The target, an AhpC/TSA family protein from Ekhidna: MMKKAIFTIFVLISLQLSAQNVEVVKFSDLQKKMLYTEAPLTVFNFWATWCGPCIKELPHFDNLESNNNNVKVYLVSIDFQNELERVQKFVSKKSLQSDVLFLDEKDPDDYMGKVSQEWSGAIPATLFVTDLGKTYFHEKAFTKEELEKTVKKYLN

The starting design, an 89-residue minibinder: EVNGIDVEIEKPSENGSPLLFLSSKELGYYVVWDLKEGPVLLARDYDKYGNRKEVKKLQRKFMKKARKAKNPEEVLKAFEEFLKELEKV

The two are predicted to dock like this:
């Protein structure tokens, strides 16, 4: 009896953890996360599963929280609204550790300007938000070194 | 494959729209267009062209044309024109 109960608990825990790795959000929910940050620095990295340059830099962002308690990272997928399964499969396959958000909006052009007026429409792109509400937008790719230097700068 | 542009159509899932992928690996630009719903996204390899004002202006021009496209041929033509202008920067 106890052996079967232990197995059941194991399976339930595993299912719960898998379901929590990709959060589906509307832009209004994302905007709330940008306004009501919980860390000294919050990082929103915009990527897509088909974007090779985005995927190349993802490990730099995914490792950022584990290396710094003062940083919160959201990996924000802007894959089209009908591609959620593709994103879920990607996140599982890559074993991403950071919180992944799937931005459930039909047309990216409706929200990109609201993230930053400087956004010309290309990914990868990253928004940094300080706990004082200051924002810094970067339409670029980051090397590990560039990202670490930028994070250090914005924490001070 | 048209004029040095790789062209691919992919159906990502049973409930998903078919997607048009256009790419120039040489110039480091990648486009996806939803063949059914019409939104477009642009990705780039920043190793090739940085974030200069001239490049961003060309990117905005392409995106404006691609958003108005009614068929795959119009998106491809817009991307072709964009890449030709980009090579002059």
């Amino acid at each position: 009896m106890m052996k079967k109960a232990i197995f059941t608990i194991f399976v339930l825990i595993s299912l719960q953890l898998s379901a929590q790795n990709v959060e589906v959000v509307k832009f209004s929910d994302l905007q709330k996360k940008m306004l009501y940050t919980e860390a000294p620095l919050t990082v929103f990295n915009f990527w897509a599963t088909w974007c090779g340059p985005c995927i190349k830099e993802l490990p730099h962002f995914d490792n950022l929280e584990s290396n710094n308690n003062n940083v919160k990272v959201y990996l924000v997928s802007i894959d089209f609204q009908n591609e959620l399964e593709r994103v879920q499969k990607f996140v599982s396959k890559k074993s991403l550790q950071s919180d992944v958000l799937f931005l459930d909006e039909k047309d990216p052009d409706d929200y990109m300007g609201k993230v930053s007026q400087e956004w010309s429409g290309a990914i990868p792109a990253t928004l940094f938000v300080t706990d004082l509400g200051k924002t810094y937008f970067h339409e670029k790719a980051f090397t590990k070194e560039e990202l670490e230097k930028t994070v250090k700068k914005y924490l001070n | 494959e048209v004029n040095g542009i790789d062209v691919e159509i992919e159906k990502p899932s049973e409930n998903g729209s078919p997607l048009l992928f256009l790419s120039s690996k040489e110039l480091g630009y990648y486009v996806v267009w939803d063949l059914k719903e019409g939104p477009v996204l642009l990705a780039r390899d920043y190793d090739k062209y940085g974030n200069r004002k001239e490049v961003k202006k060309l990117q905005r021009k392409f995106m404006k044309k691609a958003r108005k496209a009614k068929n795959p041929e119009e998106v491809l033509k817009a991307f072709e024109e964009f890449l030709k202008e980009l090579e002059k920067v």

The site was mostly loops. The binder's sheet covered target Trp50, Ile78 and Phe80, its edge strand paired with the backbone of target Ile123, and its helix reached target Ser120 and Asp109. All structures and binding outcomes here were computed, and none was measured in an assay.

## Design 1: Pro39Asn and Arg67Lys

Binder Pro39 rested on target Phe80 and Asp107, while Arg67, on the helix, formed a salt bridge with target Asp109. The calculation favored the two mutations, and this design became the baseline. Asn39 kept proline's contacts, added target Pro108 and hydrogen-bonded to the Lys106 backbone, which proline cannot do as a donor. Lys67 bridged both Asp107 and Asp109. Either improved polar fit may have helped.

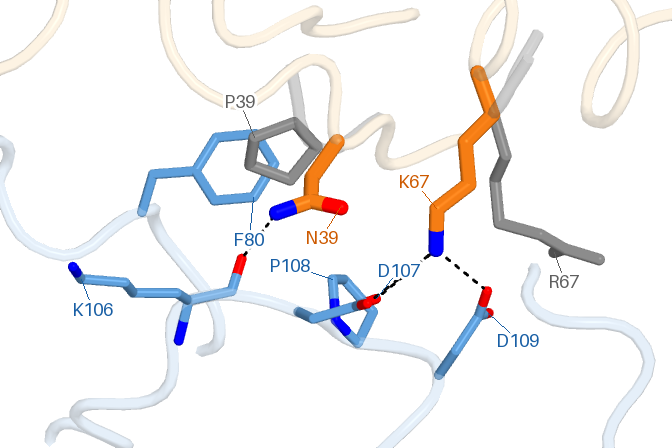
Pro39Asn and Arg67Lys beside target Phe80 and Lys106 through Asp109, with old side chains gray, new ones orange and target residues blue. Here and below, any dashes link polar atoms that lie close in one sampled model; a bond that most other predictions lack is treated as absent in the text.

## Design 2: Glu10Val and Arg44Met

Binder Glu10 paired with target Arg86, though near the like-charged Glu83; Arg44 leaned on target Ala122. Predicted binding was far weaker. Val10 made no stable contact, and Met44 kept only the backbone hydrogen bond to target Ile123. The missing salt bridge was one plausible cost.

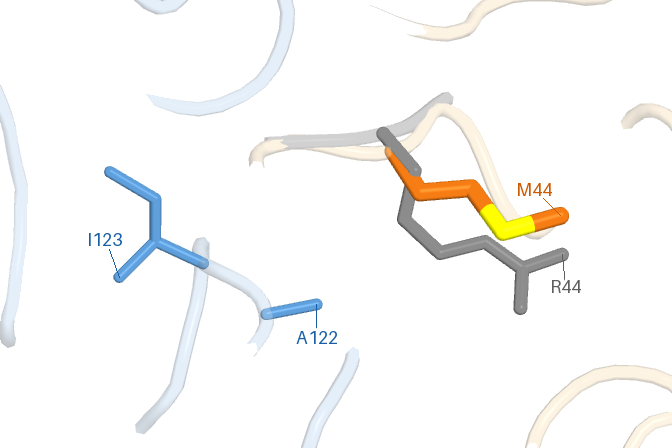
Arg44Met with target Ala122 and Ile123.

## Design 3: Glu10His and Leu42Phe

These mutations replaced the binder's partner for target Arg86 and the edge-strand leucine lying against target Ala122. The calculation disfavored them. His10 merely grazed target Glu83, while Phe42 added Gly121. Again the salt bridge was gone, suggesting that it outweighed any nearby repulsion.

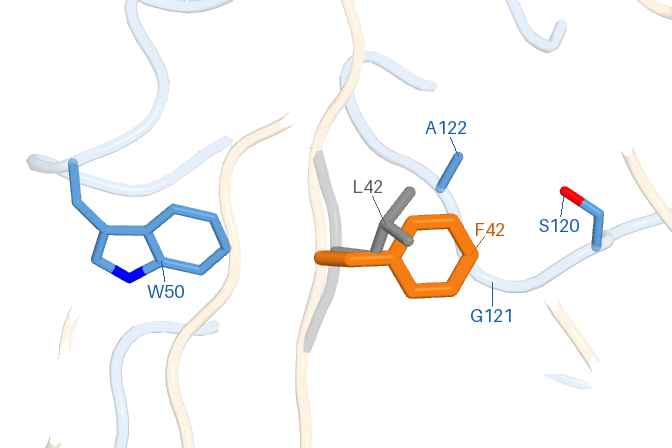
Leu42Phe near target Ser120, Gly121 and Ala122.

## Design 4: Arg44Val and Gln59Tyr

Binder Arg44 contacted target Ala122 and Ile123, and Gln59 brushed Ser120 and Ala122. The pair was strongly disfavored by the calculation. Val44 preserved arginine's contacts and Tyr59 hydrogen-bonded to target Ser120, but binder Tyr46 lost its hold on target Pro124 and Lys140. The loop may have shifted unfavorably.

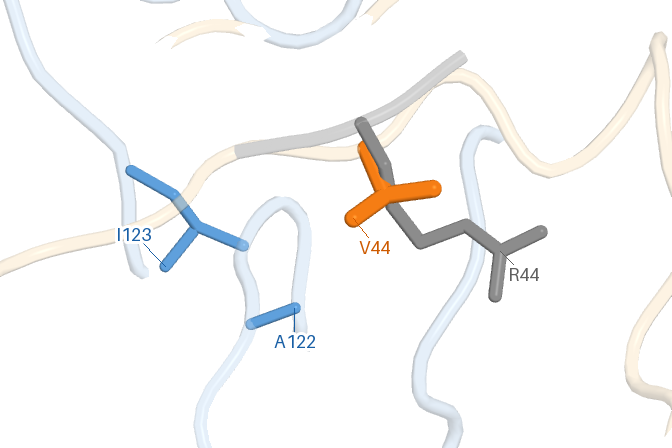
Arg44Val with target Ala122 and Ile123.

## Design 5: Asn39Trp and Arg44Met

Binder Asn39 hydrogen-bonded to the backbone of target Lys106, and Arg44 sat against Ala122. Predicted binding fell sharply. Trp39 touched the same target residues without that hydrogen bond, while Met44 retained arginine's contacts. A bulky ring may have suited this polar rim poorly, although Met44 had also accompanied an earlier large loss.

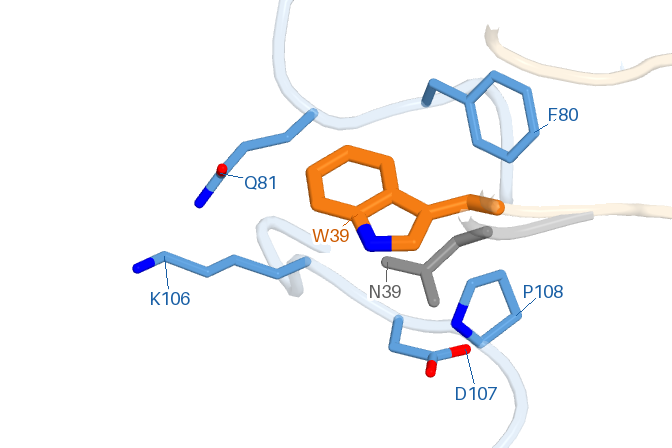
Asn39Trp beside target Phe80, Lys106, Asp107 and Pro108.

## Design 6: Leu42Phe and Lys67Arg

Binder Leu42 lay on target Ala122, and Lys67 bridged target Asp107 and Asp109. The result was weaker predicted binding. Phe42 again reached Gly121, whereas Arg67 paired with Asp109 alone. Losing one salt bridge could have contributed, as could an oversized ring at 42.

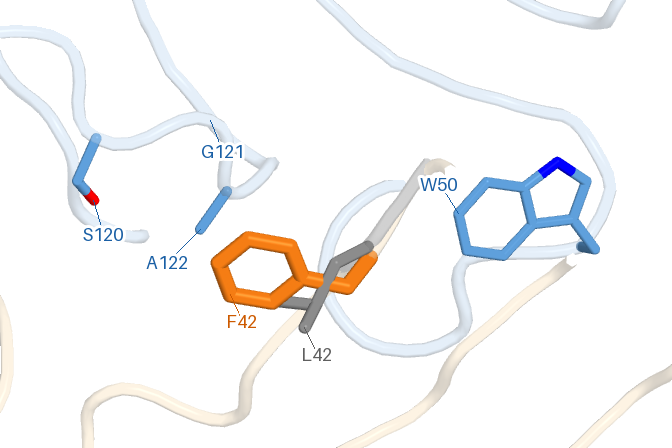
Leu42Phe against target Gly121 and Ala122.

## Design 7: Ala43Leu and Asp45Glu

Binder Ala43 nestled among target Trp50, Cys51 and Ile123, while Asp45 skimmed Pro53. The calculation heavily disfavored these longer side chains. Glu45 settled onto target Pro53, but Leu43 found no new partners, and binder Glu10 lost its salt bridge. Leucine may have overfilled a tight space and displaced the sheet.

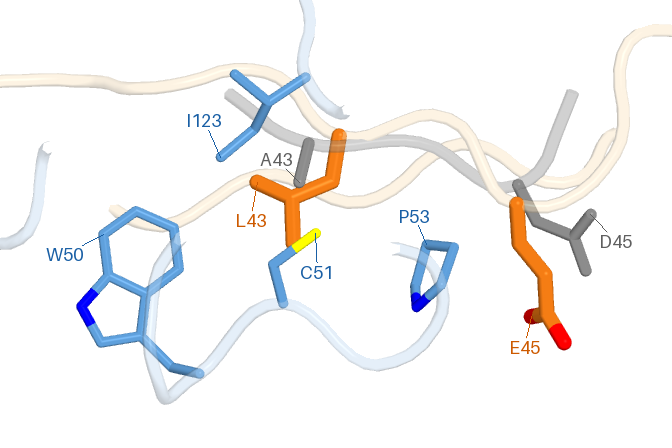
Ala43Leu and Asp45Glu with target Trp50, Cys51, Pro53 and Ile123.

## Design 8: Leu19Ser and Leu42Glu

Binder Leu19 covered target Phe80, Asn82 and Glu83, and Leu42 covered Ala122. Predicted binding was much weaker, and the complex could not be modelled reliably enough to read its contacts. Making two hydrophobic contact residues polar probably removed useful packing on both sides of the site.

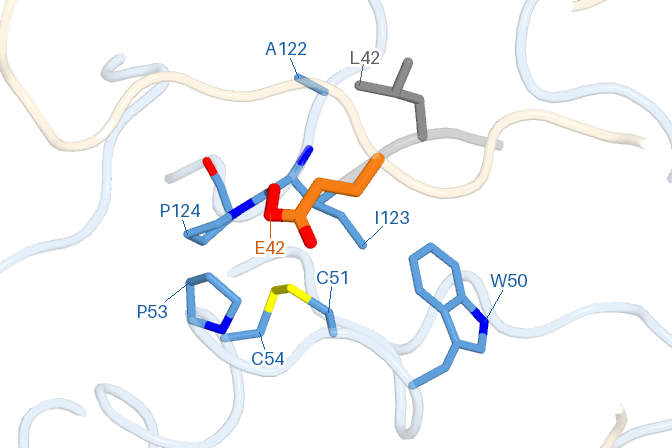
Leu42Glu near target Trp50, Ala122, Ile123 and Pro124.

## Design 9: Ala43Phe and Arg44Glu

Binder Ala43 faced target Trp50, Cys51 and Ile123, and its neighbor Arg44 touched Ala122. This design was disfavored by a wide margin in the calculation. Phe43 extended to target Pro53, Glu44 left Ala122, and binder Glu10 again parted from target Arg86. The echo of design 7 suggested crowding at 43, though the charge reversal could also have mattered.

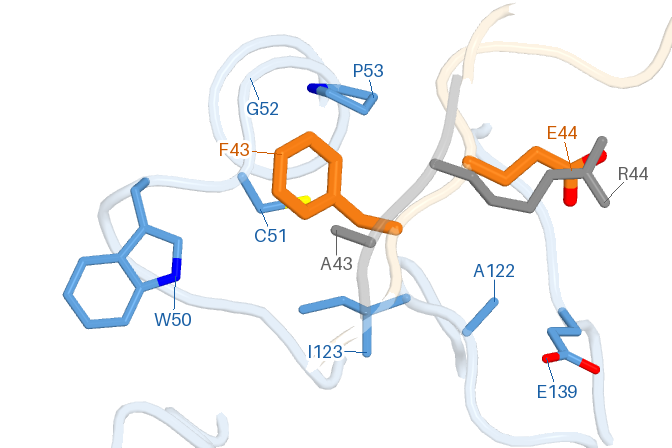
Ala43Phe and Arg44Glu among target Trp50, Cys51, Pro53, Ala122 and Ile123.

## Design 10: Ser17Pro and Tyr46Pro

Binder Ser17 made a backbone hydrogen bond to target Asn82. Tyr46 spread across target Ile123, Pro124, Glu139 and Lys140, hydrogen-bonding to the Pro124 backbone. With two prolines, predicted binding weakened. Pro17 kept its bond and added packing on Asn82, but Pro46 touched only Ala141. In this loop, little seemed to compensate for the lost tyrosine.

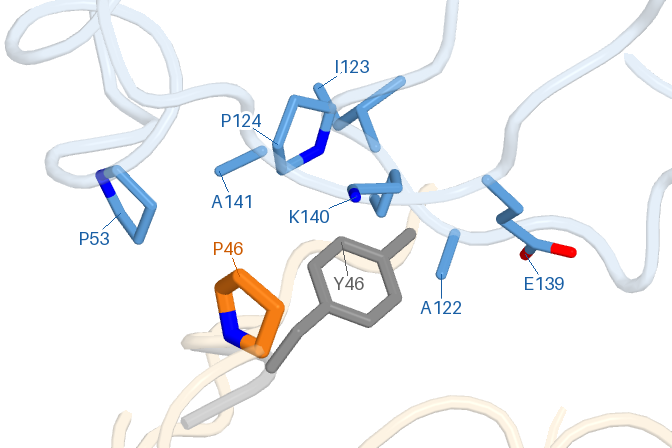
Tyr46Pro near target Pro124, Glu139, Lys140 and Ala141.

## Design 11: Leu19Trp and Asn51Ile

Binder Leu19 contacted target Phe80, Asn82 and Glu83, while Asn51 hydrogen-bonded to the target Glu139 backbone. The calculation preferred the baseline. Trp19 reached target Trp50 and Arg86, but binder Phe21 lost Trp50, so the ring may simply have displaced a neighbor. Ile51 touched Glu139 without the hydrogen bond.

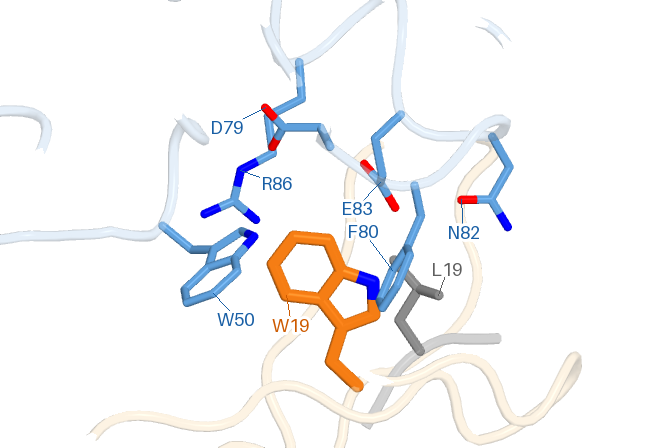
Leu19Trp with target Trp50, Phe80, Glu83 and Arg86.

## Design 12: Arg44Gly and Tyr46Pro

Binder Arg44 rested on target Ala122, and Tyr46 spanned target Ile123, Pro124, Glu139 and Lys140. Predicted binding was stronger, making this the new baseline. Gly44 kept just the backbone bond to Ile123, and Pro46 hardly reached Glu139. Between them, however, binder Asp45 now met target Lys140 and hydrogen-bonded to the Ala141 backbone. Glycine's flexibility may have let the proline-containing loop take a shape unavailable in design 10.

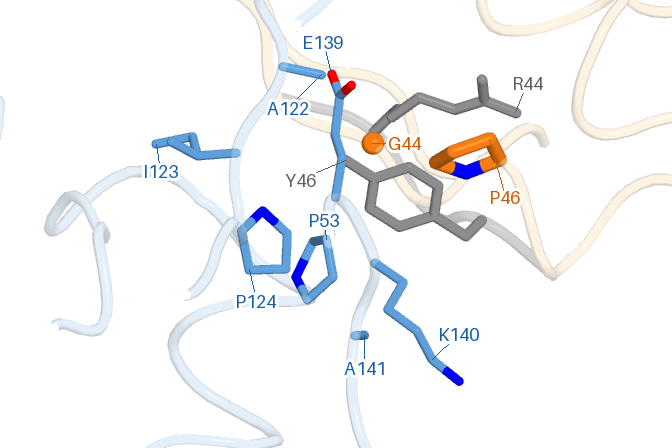
Arg44Gly and Tyr46Pro alongside target Ala122, Ile123, Glu139, Lys140 and Ala141.

## Design 13: Asp34Ser and Leu41Ile

Binder Asp34 touched target Phe80, and Leu41 sat among target Trp50, Ile78, Phe80 and Pro108. These modest mutations were disfavored by the calculation. Both positions kept their partners and Ile41 added target Ile123, though binder Asp45 slipped off target Lys140. The contacts offered no clear explanation.

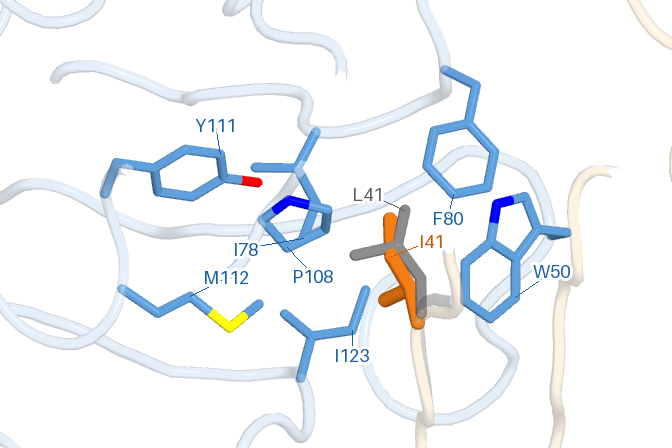
Leu41Ile among target Trp50, Ile78, Phe80, Pro108 and Ile123.

## Design 14: Leu41Phe and Ala43Phe

Binder Leu41 and Ala43 both contacted target Trp50, with the leucine also against Phe80 and the alanine against Cys51. Predicted binding dropped steeply. Phe41 added target Met112 and Phe43 gained nothing, while binder Tyr30 lost target Trp50. Like the other enlargements at 43, this pointed to limited room.

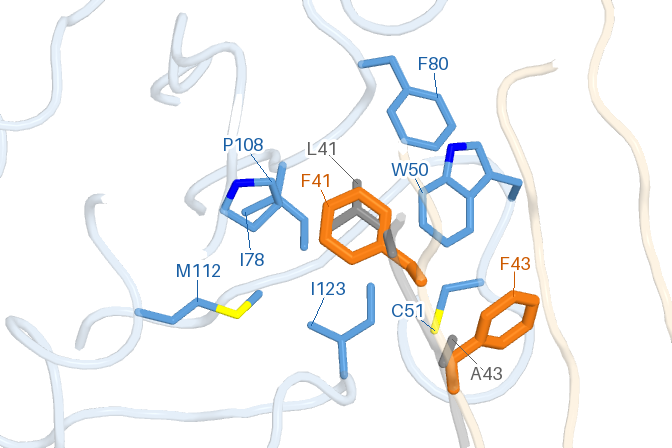
Leu41Phe and Ala43Phe near target Trp50, Cys51, Phe80 and Met112.

## Design 15: Ser17Pro and Val31Ala

Binder Ser17 hydrogen-bonded through its backbone to target Asn82; Val31 had no lasting target contact. The calculation favored the pair, and both were carried forward. Pro17 retained the bond and packed against Asn82, and binder Pro12 gained target Asn82 and Arg86. Proline may have steadied this loop, although Ala31, still away from the target, could have acted indirectly.

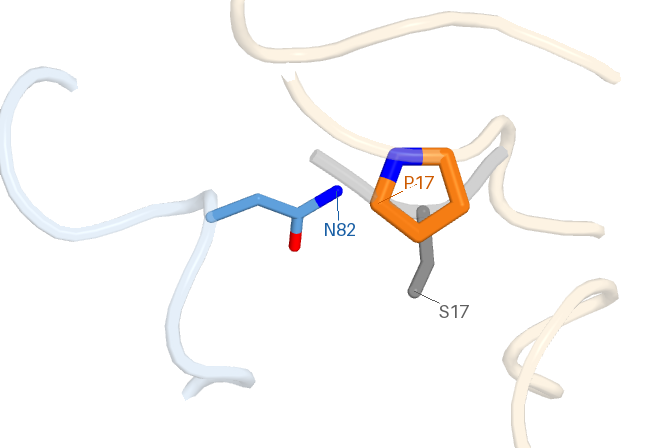
Ser17Pro beside target Asn82.

## What this target wants

Design 15 was the best overall, with a confidently modelled interface and much stronger predicted binding than the start. It carried Ser17Pro, Val31Ala, Pro39Asn, Arg44Gly, Tyr46Pro and Arg67Lys.

Its sequence: EVNGIDVEIEKPSENGPPLLFLSSKELGYYAVWDLKEGNVLLAGDPDKYGNRKEVKKLQRKFMKKAKKAKNPEEVLKAFEEFLKELEKV

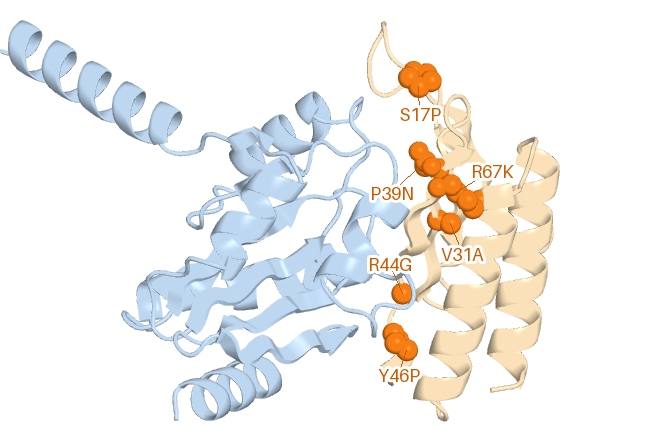
The final complex, with the target pale blue, the binder pale orange and side chains that differ from the start as orange spheres.

The predictions favored a snug hydrophobic center over target Trp50 and Phe80: binder Leu19, Leu41 and a small Ala43, supported by Phe21, Tyr30 and Val32. Beside it, binder Leu42 and Gly44 paired with the backbone of target Ile123.

Around the rim, they favored matched polar groups: binder Glu10 for target Arg86, Asn39 for the Lys106 backbone, and Lys67 for Asp107 and Asp109. In the loops, the preferred design had Pro17 against target Asn82, and Gly44 together with Pro46, placing binder Asp45 against target Lys140 and Ala141.

The calculation disfavored designs that enlarged Ala43, put aromatic rings at 19, 39, 41 or 42, made both Leu19 and Leu42 polar, removed the charge at 10, or gave 44 methionine, valine or glutamate. Since every mutation was tested with a partner, these preferences are inferences, but extra bulk repeatedly added contacts without improving predicted binding.